Client: The target is a bacterial DUF6362 domain-containing protein: MAERHWTTDDVADHFEEAFRTLRKLPAVKARGHFSGWPQVLRSPREIAAMEPEPMRVWPSAAAITRLEQTFDWVLWIEEAERRLVWSRAARVPWKQIAGEMGCDRTTAWRRWQLALTKIAARLNA

The starting minibinder is: QTLSPTTRIRMALLYIIFVIVIYFGSKKGAPASRILRRVRRGDGSAAEEAAAALAELDELEAMADPEERRIVRRLKRAVREVAQ

A model of the two together, with the target as the first chain:
Amino acid sequence: MAERHWTTDDVADHFEEAFRTLRKLPAVKARGHFSGWPQVLRSPREIAAMEPEPMRVWPSAAAITRLEQTFDWVLWIEEAERRLVWSRAARVPWKQIAGEMGCDRTTAWRRWQLALTKIAARLNA
Amino acid sequence: QTLSPTTRIRMALLYIIFVIVIYFGSKKGAPASRILRRVRRGDGSAAEEAAAALAELDELEAMADPEERRIVRRLKRAVREVAQ
């Protein structure tokens, strides 16, 4: 029987979209200078590359649903893995992530792949 | 187009869940899970959703160390501001 199959790329793509949706939410826009952003998600390169979304455009209901799904998924993995997954969803450079983790970039990438694999395995079960 | 107060509080709560799961350890993840479950049901008024979220944030604050308490207090202020 053919079933929905989640790859690690699929999971990563959902987190990337979810992060874009998260940035559109009123709490983020309304506060402008809210310092609640995790330090790992505020790389200078990422901040410089971002373009503000039009303020009058709200996320679709479907995009909100997909964001909610990623919050379910991230609770299945360990806290350090959550930070890693969200950092990559925000496109934080591997050099910065590896430095903060105290490891080389290859190790950081492997741990990120493992976290995505755990999520994909659960979705495929 | 302007979102209803209920939709605004629900979206604010999604952001708050994000902050909790990023900054707090897995021992302190239960309040985030409970807020998420309420947001997904979506049947409460804005005041009811805000009150429930504040109750969960109070529980998180009770478990928090001094650094974490500052974050929780900011989250509580954000809930109150959006609920007004």

Consultant: Every structure and outcome here is a computed prediction, with no binding measured.

Client: The first trial is L3→F/V21→D. Binder L3, in a loop, rests on target W58, while V21, in helix 1, grazes target V74, L75 and R82. What happens?

Consultant: The pair is predicted to be neutral, so the start remains the running best. F3 adds target I64 and D21 forms a salt bridge with target R82, but the binder shifts and its I22 leaves target P38. Gains and losses may cancel.

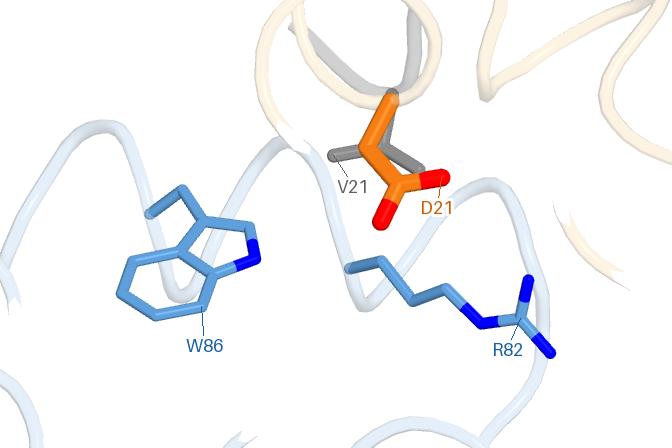
V21→D near target R82 and W86, with the old binder overlaid on the new pose, the old side chain gray, the new orange and target residues blue. Throughout, dashed lines are the polar contacts of just the one model drawn; a bond that most other predictions lack is treated as absent in the text.

Client: What about F24→Y/L36→Y? Loop residue F24 brushes target E79 and R82, and L36, in helix 2, lies against target F71 and D72.

Consultant: Predicted affinity falls sharply, and no reliable binding arrangement emerges. Tyrosine may be too bulky at position 36, though either replacement could be responsible.

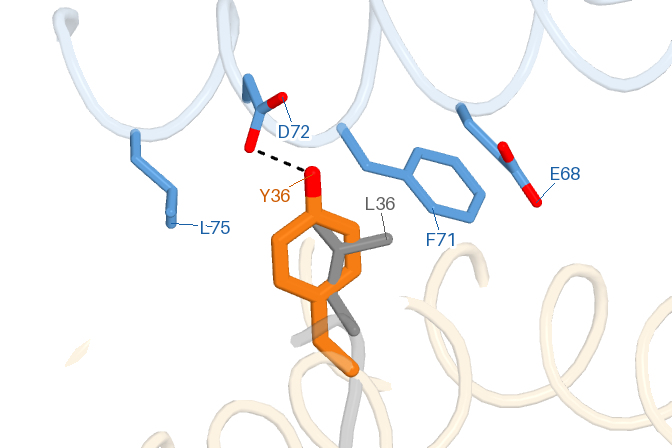
L36→Y with target E68, F71, D72 and L75.

Client: And G25→R? This loop glycine only skims target E79.

Consultant: Computed binding holds steady, and the replacement is not kept. Arginine hardly engages target E79 and R82, so its charge probably adds little.

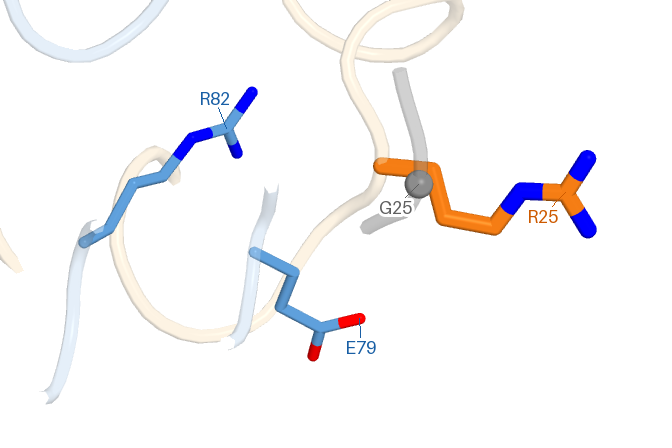
G25→R beside target E79 and R82.

Client: How does F18→T/G25→R fare? G25 is again near target E79, while F18, in helix 1, nestles among target L22, W37, L41, F71 and W86.

Consultant: It underperforms badly in silico, leaving the binder's placement uncertain. Since G25→R alone is neutral, the likely cause is threonine, too small and polar to fill this hydrophobic pocket.

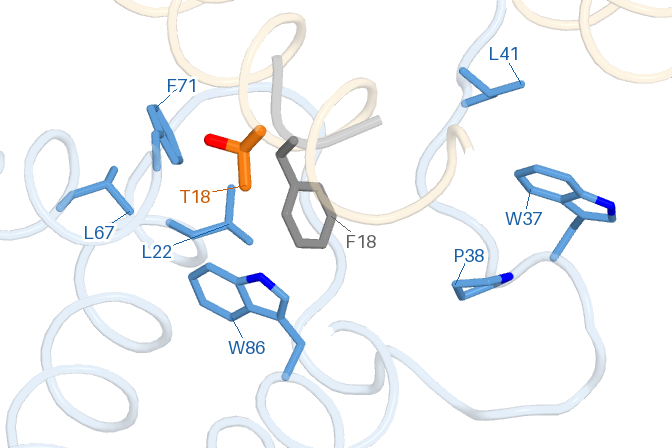
F18→T among target L22, W37, L41, F71 and W86.

Client: F18→Y/L36→K changes that same pocket residue and the leucine on target F71 and D72. What follows?

Consultant: It is predicted to impair binding severely, with no dependable complex. Burying a hydroxyl could be costly, as could placing a charge against target F71, but this trial cannot separate them.

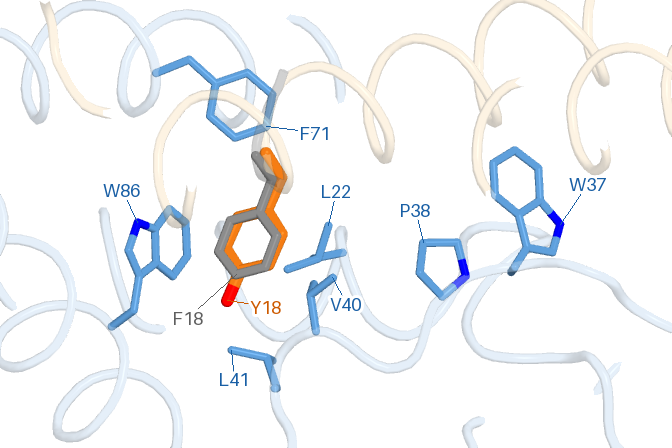
F18→Y among target L22, W37, L41, F71 and W86.

Client: What about F18→M alone, in the pocket lined by target L22, F71 and W86?

Consultant: Computed binding goes down steeply, again without a trustworthy pose. Methionine is hydrophobic but flexible, which suggests that the pocket needs the shape of a flat, rigid ring.

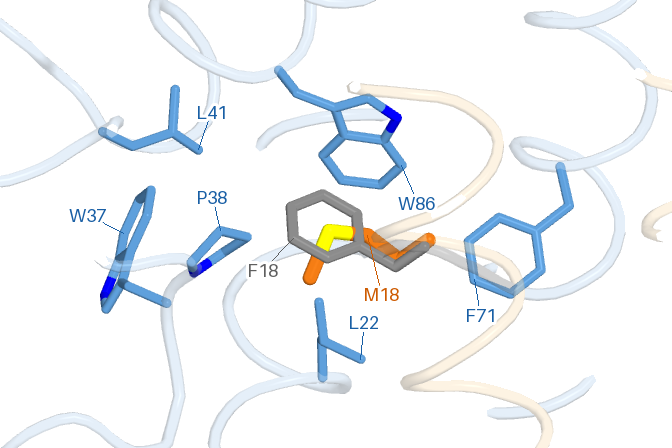
F18→M among target L22, W37, L41, F71 and W86.

Client: In helix 4, binder R74 hydrogen-bonds to target S35. What does R74→N do?

Consultant: Predicted affinity hardly moves, so the start is still the running best. Asparagine makes no lasting contact, while binder R40 gains a salt bridge to target E68. The lost bond seems dispensable or compensated.

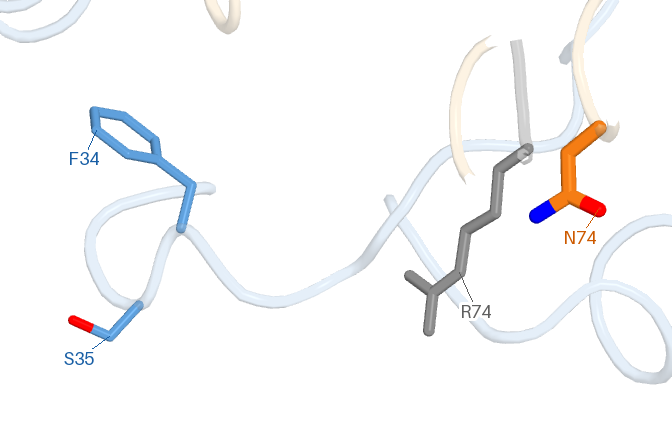
R74→N near target F34 and S35.

Client: Next is V21→L/I22→Y, in helix 1. V21 lightly touches target V74, L75 and R82, and I22 sits on target P38, R83 and W86.

Consultant: Predicted affinity rises greatly, making this the running best. L21 packs against target F71, L75, R82 and W86, and Y22 keeps isoleucine's partners. Backbone hydrogen bonds form to target R82 and R83, and binder V19 settles on target W37 and P38. The larger side chains probably fill spare room, though neither can take sole credit.

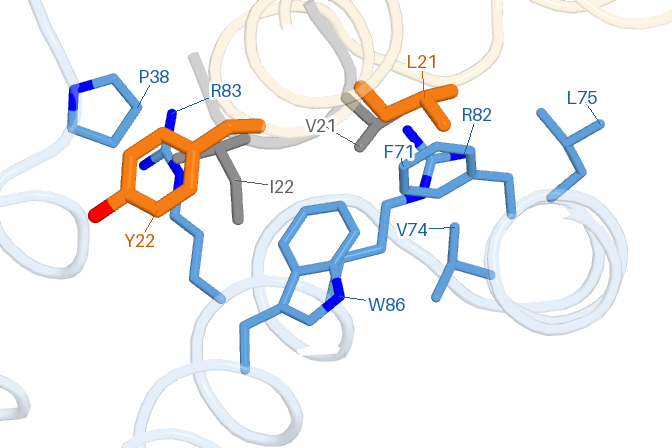
V21→L/I22→Y with target P38, F71, L75, R82, R83 and W86.

Client: On that background, what about Y15→Q? This helix 1 tyrosine contacts target V28 and L41.

Consultant: It is predicted to be beneficial and joins L21 and Y22 in the running best. Glutamine lies against target L25 and V28 and hydrogen-bonds to the backbone of target P26. A slimmer polar side chain may fit this target loop more comfortably.

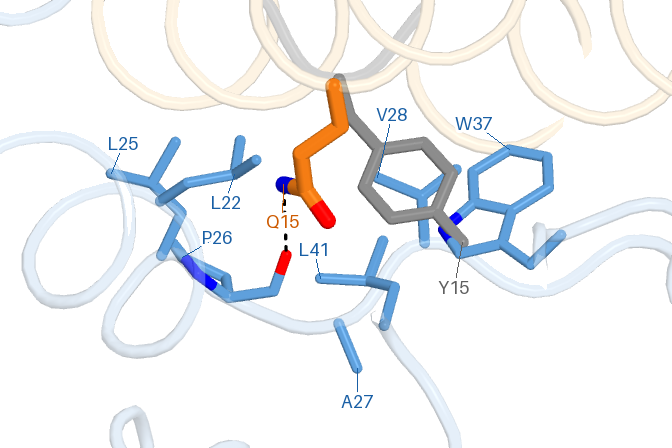
Y15→Q with target L25, P26, V28 and L41.

Client: E81→K reverses a helix 4 charge that forms a salt bridge with target R31. Does it matter?

Consultant: Computed binding is essentially unchanged, and E81 stays. Lysine merely grazes target A30, while binder R74 picks up a hydrogen bond to target S35. The bridge may be worth little because water competes for such charges.

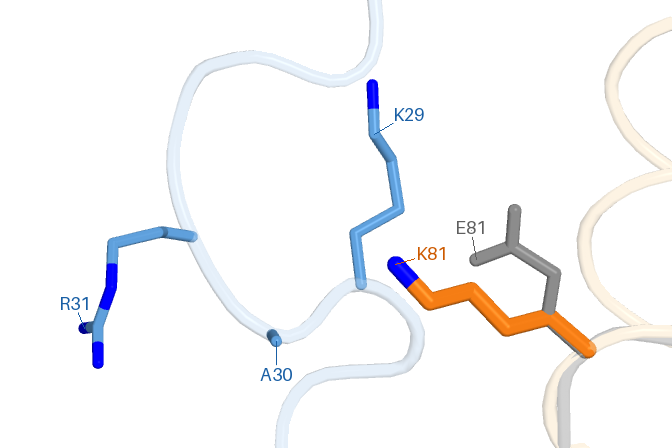
E81→K near target K29, A30 and R31.

Client: And Q15→Y/G29→R? Q15 meets target L25, P26 and V28, whereas G29, in helix 2, has no stable partner.

Consultant: This pair underperforms the running best in silico. Tyrosine packs widely and hydrogen-bonds to the backbone of target L22 and L25, so its contacts don't explain the loss, although the earlier comparison also favors glutamine. Binder R29 reaches target L75 but sits near target R82, where like charges may repel.

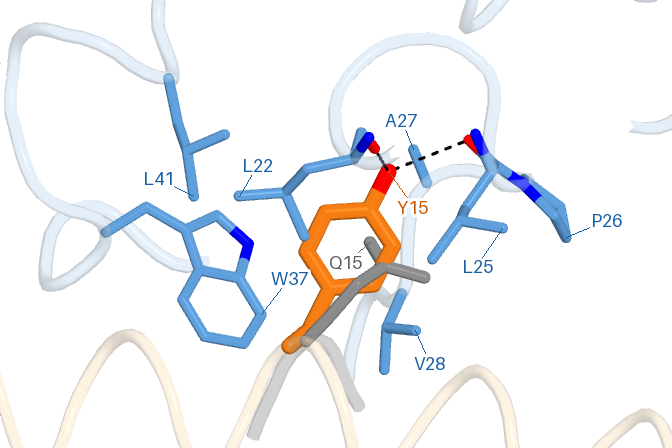
Q15→Y with target L22, L25, P26, V28 and L41.

Client: What of Y22→D? The tyrosine covers target P38, V40, R83 and W86, with a backbone hydrogen bond to that arginine.

Consultant: It is predicted to be strongly deleterious. Aspartate keeps the backbone bond but packs only against target P38, and neighboring binder residues lose contacts too. This largely nonpolar patch apparently needs a bulky cover that a short, charged group cannot provide.

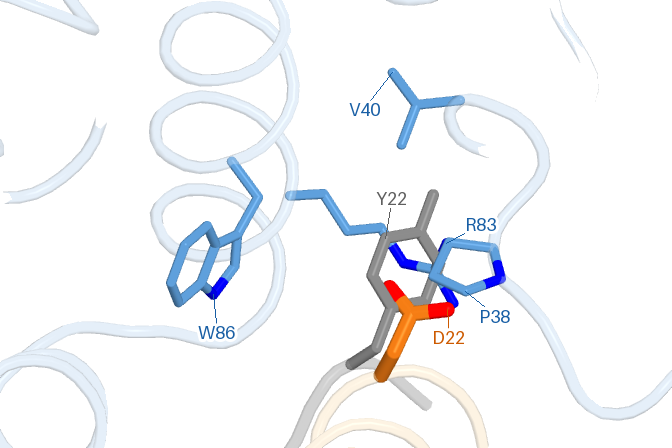
Y22→D with target P38, V40, R83 and W86.

Client: How about Q15→Y/F18→V? Q15 lies along target L25, P26 and V28, and F18 now touches target F19, L22, P38, L41, F71 and W86.

Consultant: Predicted affinity falls a long way. Y15 rests on target L22 and W37, while valine stays in the pocket without reaching target F19 or P38. An underfilled pocket would agree with the other replacements of F18, though losing glutamine probably contributes.

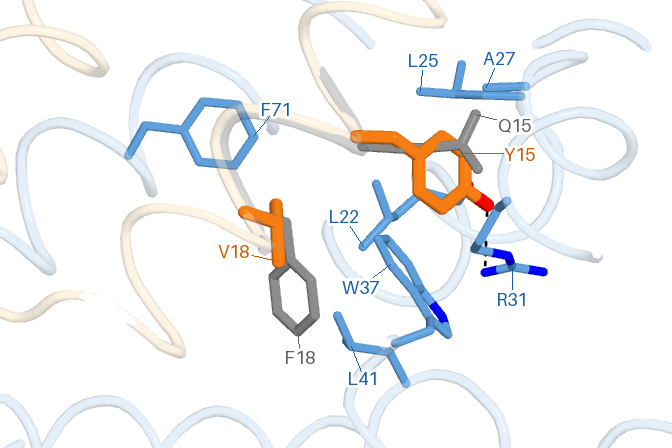
Q15→Y/F18→V with target L22, W37, L41 and F71.

Client: Binder S33, in helix 2, just reaches target L75. What comes of S33→V?

Consultant: It performs on a par with the running best in silico and is not carried forward. Valine packs against target L75, and backbone hydrogen bonds appear elsewhere, to target E79 and R83. The contacts don't explain why no benefit follows.

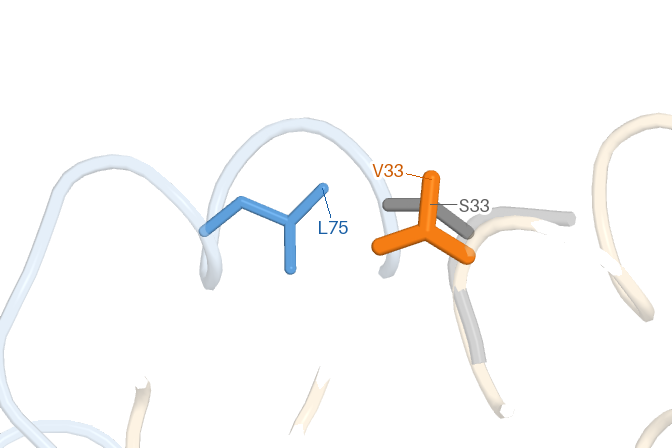
S33→V beside target L75.

Client: And L14→W? This helix 1 leucine sits against target L25, I64, E68 and F71.

Consultant: The replacement is predicted to be neutral, so leucine remains. Tryptophan keeps the hydrophobic partners and hydrogen-bonds to target E68. There seems to be room for a large ring, but leucine may already supply the useful packing.

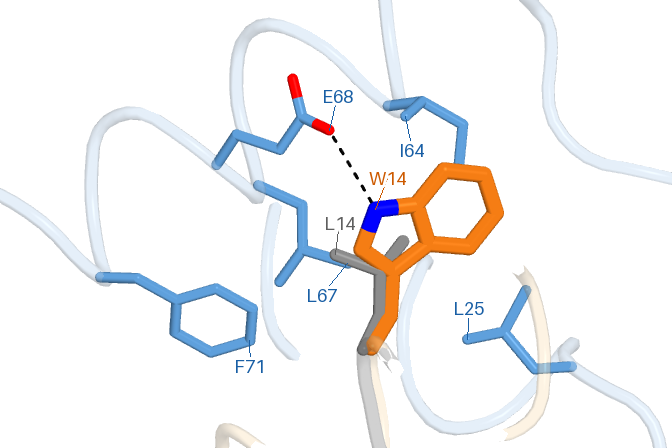
L14→W with target L25, I64, E68 and F71.

Client: What does L21→F do? L21 contacts target F71, L75 and W86 and has a backbone hydrogen bond to target R82.

Consultant: Computed binding stays level, and L21 is retained. Phenylalanine keeps that packing and adds target V74, but the backbone bond goes and binder L14 loses target L25. It looks like an even trade.

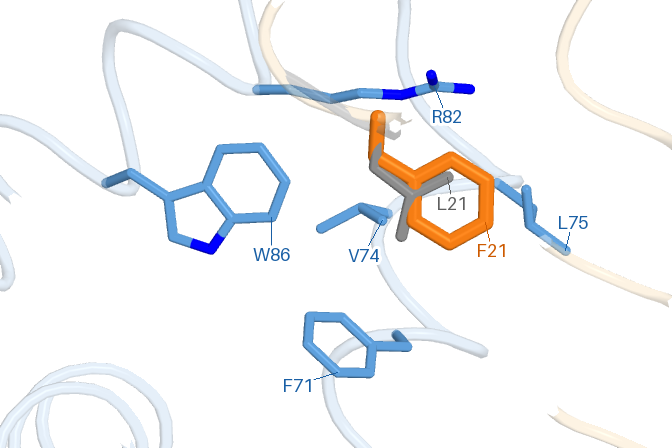
L21→F with target F71, V74, L75, R82 and W86.

Client: And L21→F/F24→E? Alongside that leucine on target F71, L75 and W86, it changes loop residue F24, which also has a backbone hydrogen bond to target R82.

Consultant: Together they are predicted to impair binding. F21 keeps the hydrophobic partners, but E24 only brushes target E79 and R82, and both backbone bonds disappear. Since L21→F alone is neutral, glutamate is the likely cause, at least in this pairing, perhaps by unsettling the loop near the target's acidic E79.

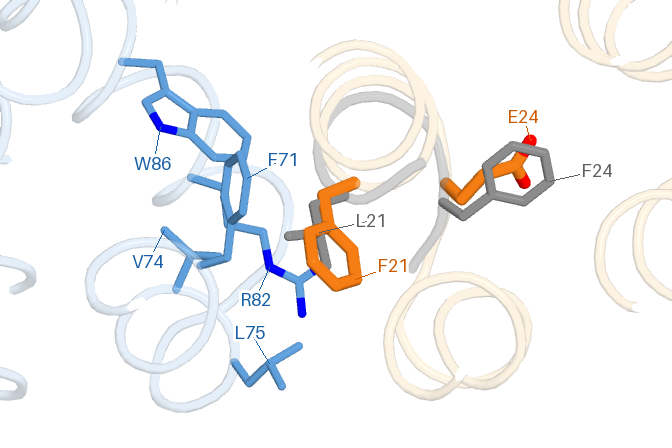
L21→F/F24→E with target F71, L75, R82 and W86.

Client: Which design is best overall?

Consultant: The one carrying Y15→Q/V21→L/I22→Y, which far outperforms the start in silico: QTLSPTTRIRMALLQIIFVILYYFGSKKGAPASRILRRVRRGDGSAAEEAAAALAELDELEAMADPEERRIVRRLKRAVREVAQ

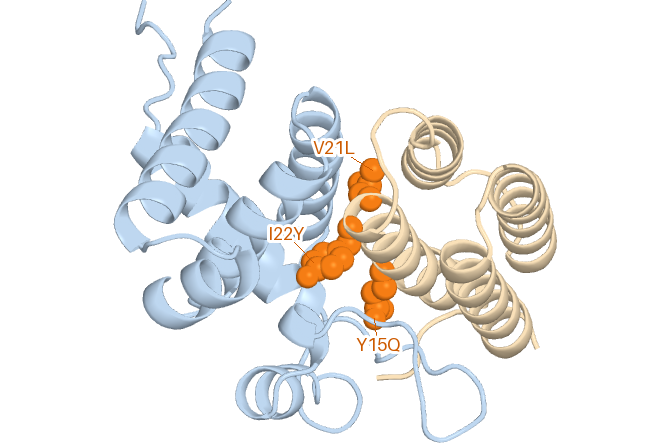
The whole final complex, with the target pale blue, the binder pale orange and the side chains from Y15→Q/V21→L/I22→Y as orange spheres.

Client: So what does this target want from a binder?

Consultant: The predictions favor a largely hydrophobic helix 1 anchored by F18, in the pocket around target L22, L41, F71 and W86. Beside it, they favor leucine or phenylalanine at binder position 21 and tyrosine at 22, with backbone hydrogen bonds to target R82 and R83. Glutamine is preferred to tyrosine at 15, along the target loop, while 14 accepts leucine or tryptophan. Binder L36 also rests on target F71, and binder R10 and R40 pair with the acidic patch of target E68 and D72, though no trial isolates their worth.

Replacements at binder positions 25, 33, 74 and 81 make little predicted difference. The predictions argue against replacing F18, even with methionine, and against aspartate at 22. Less certainly, because the evidence comes from paired replacements, they disfavor glutamate at 24, arginine at 29, and tyrosine or lysine at 36.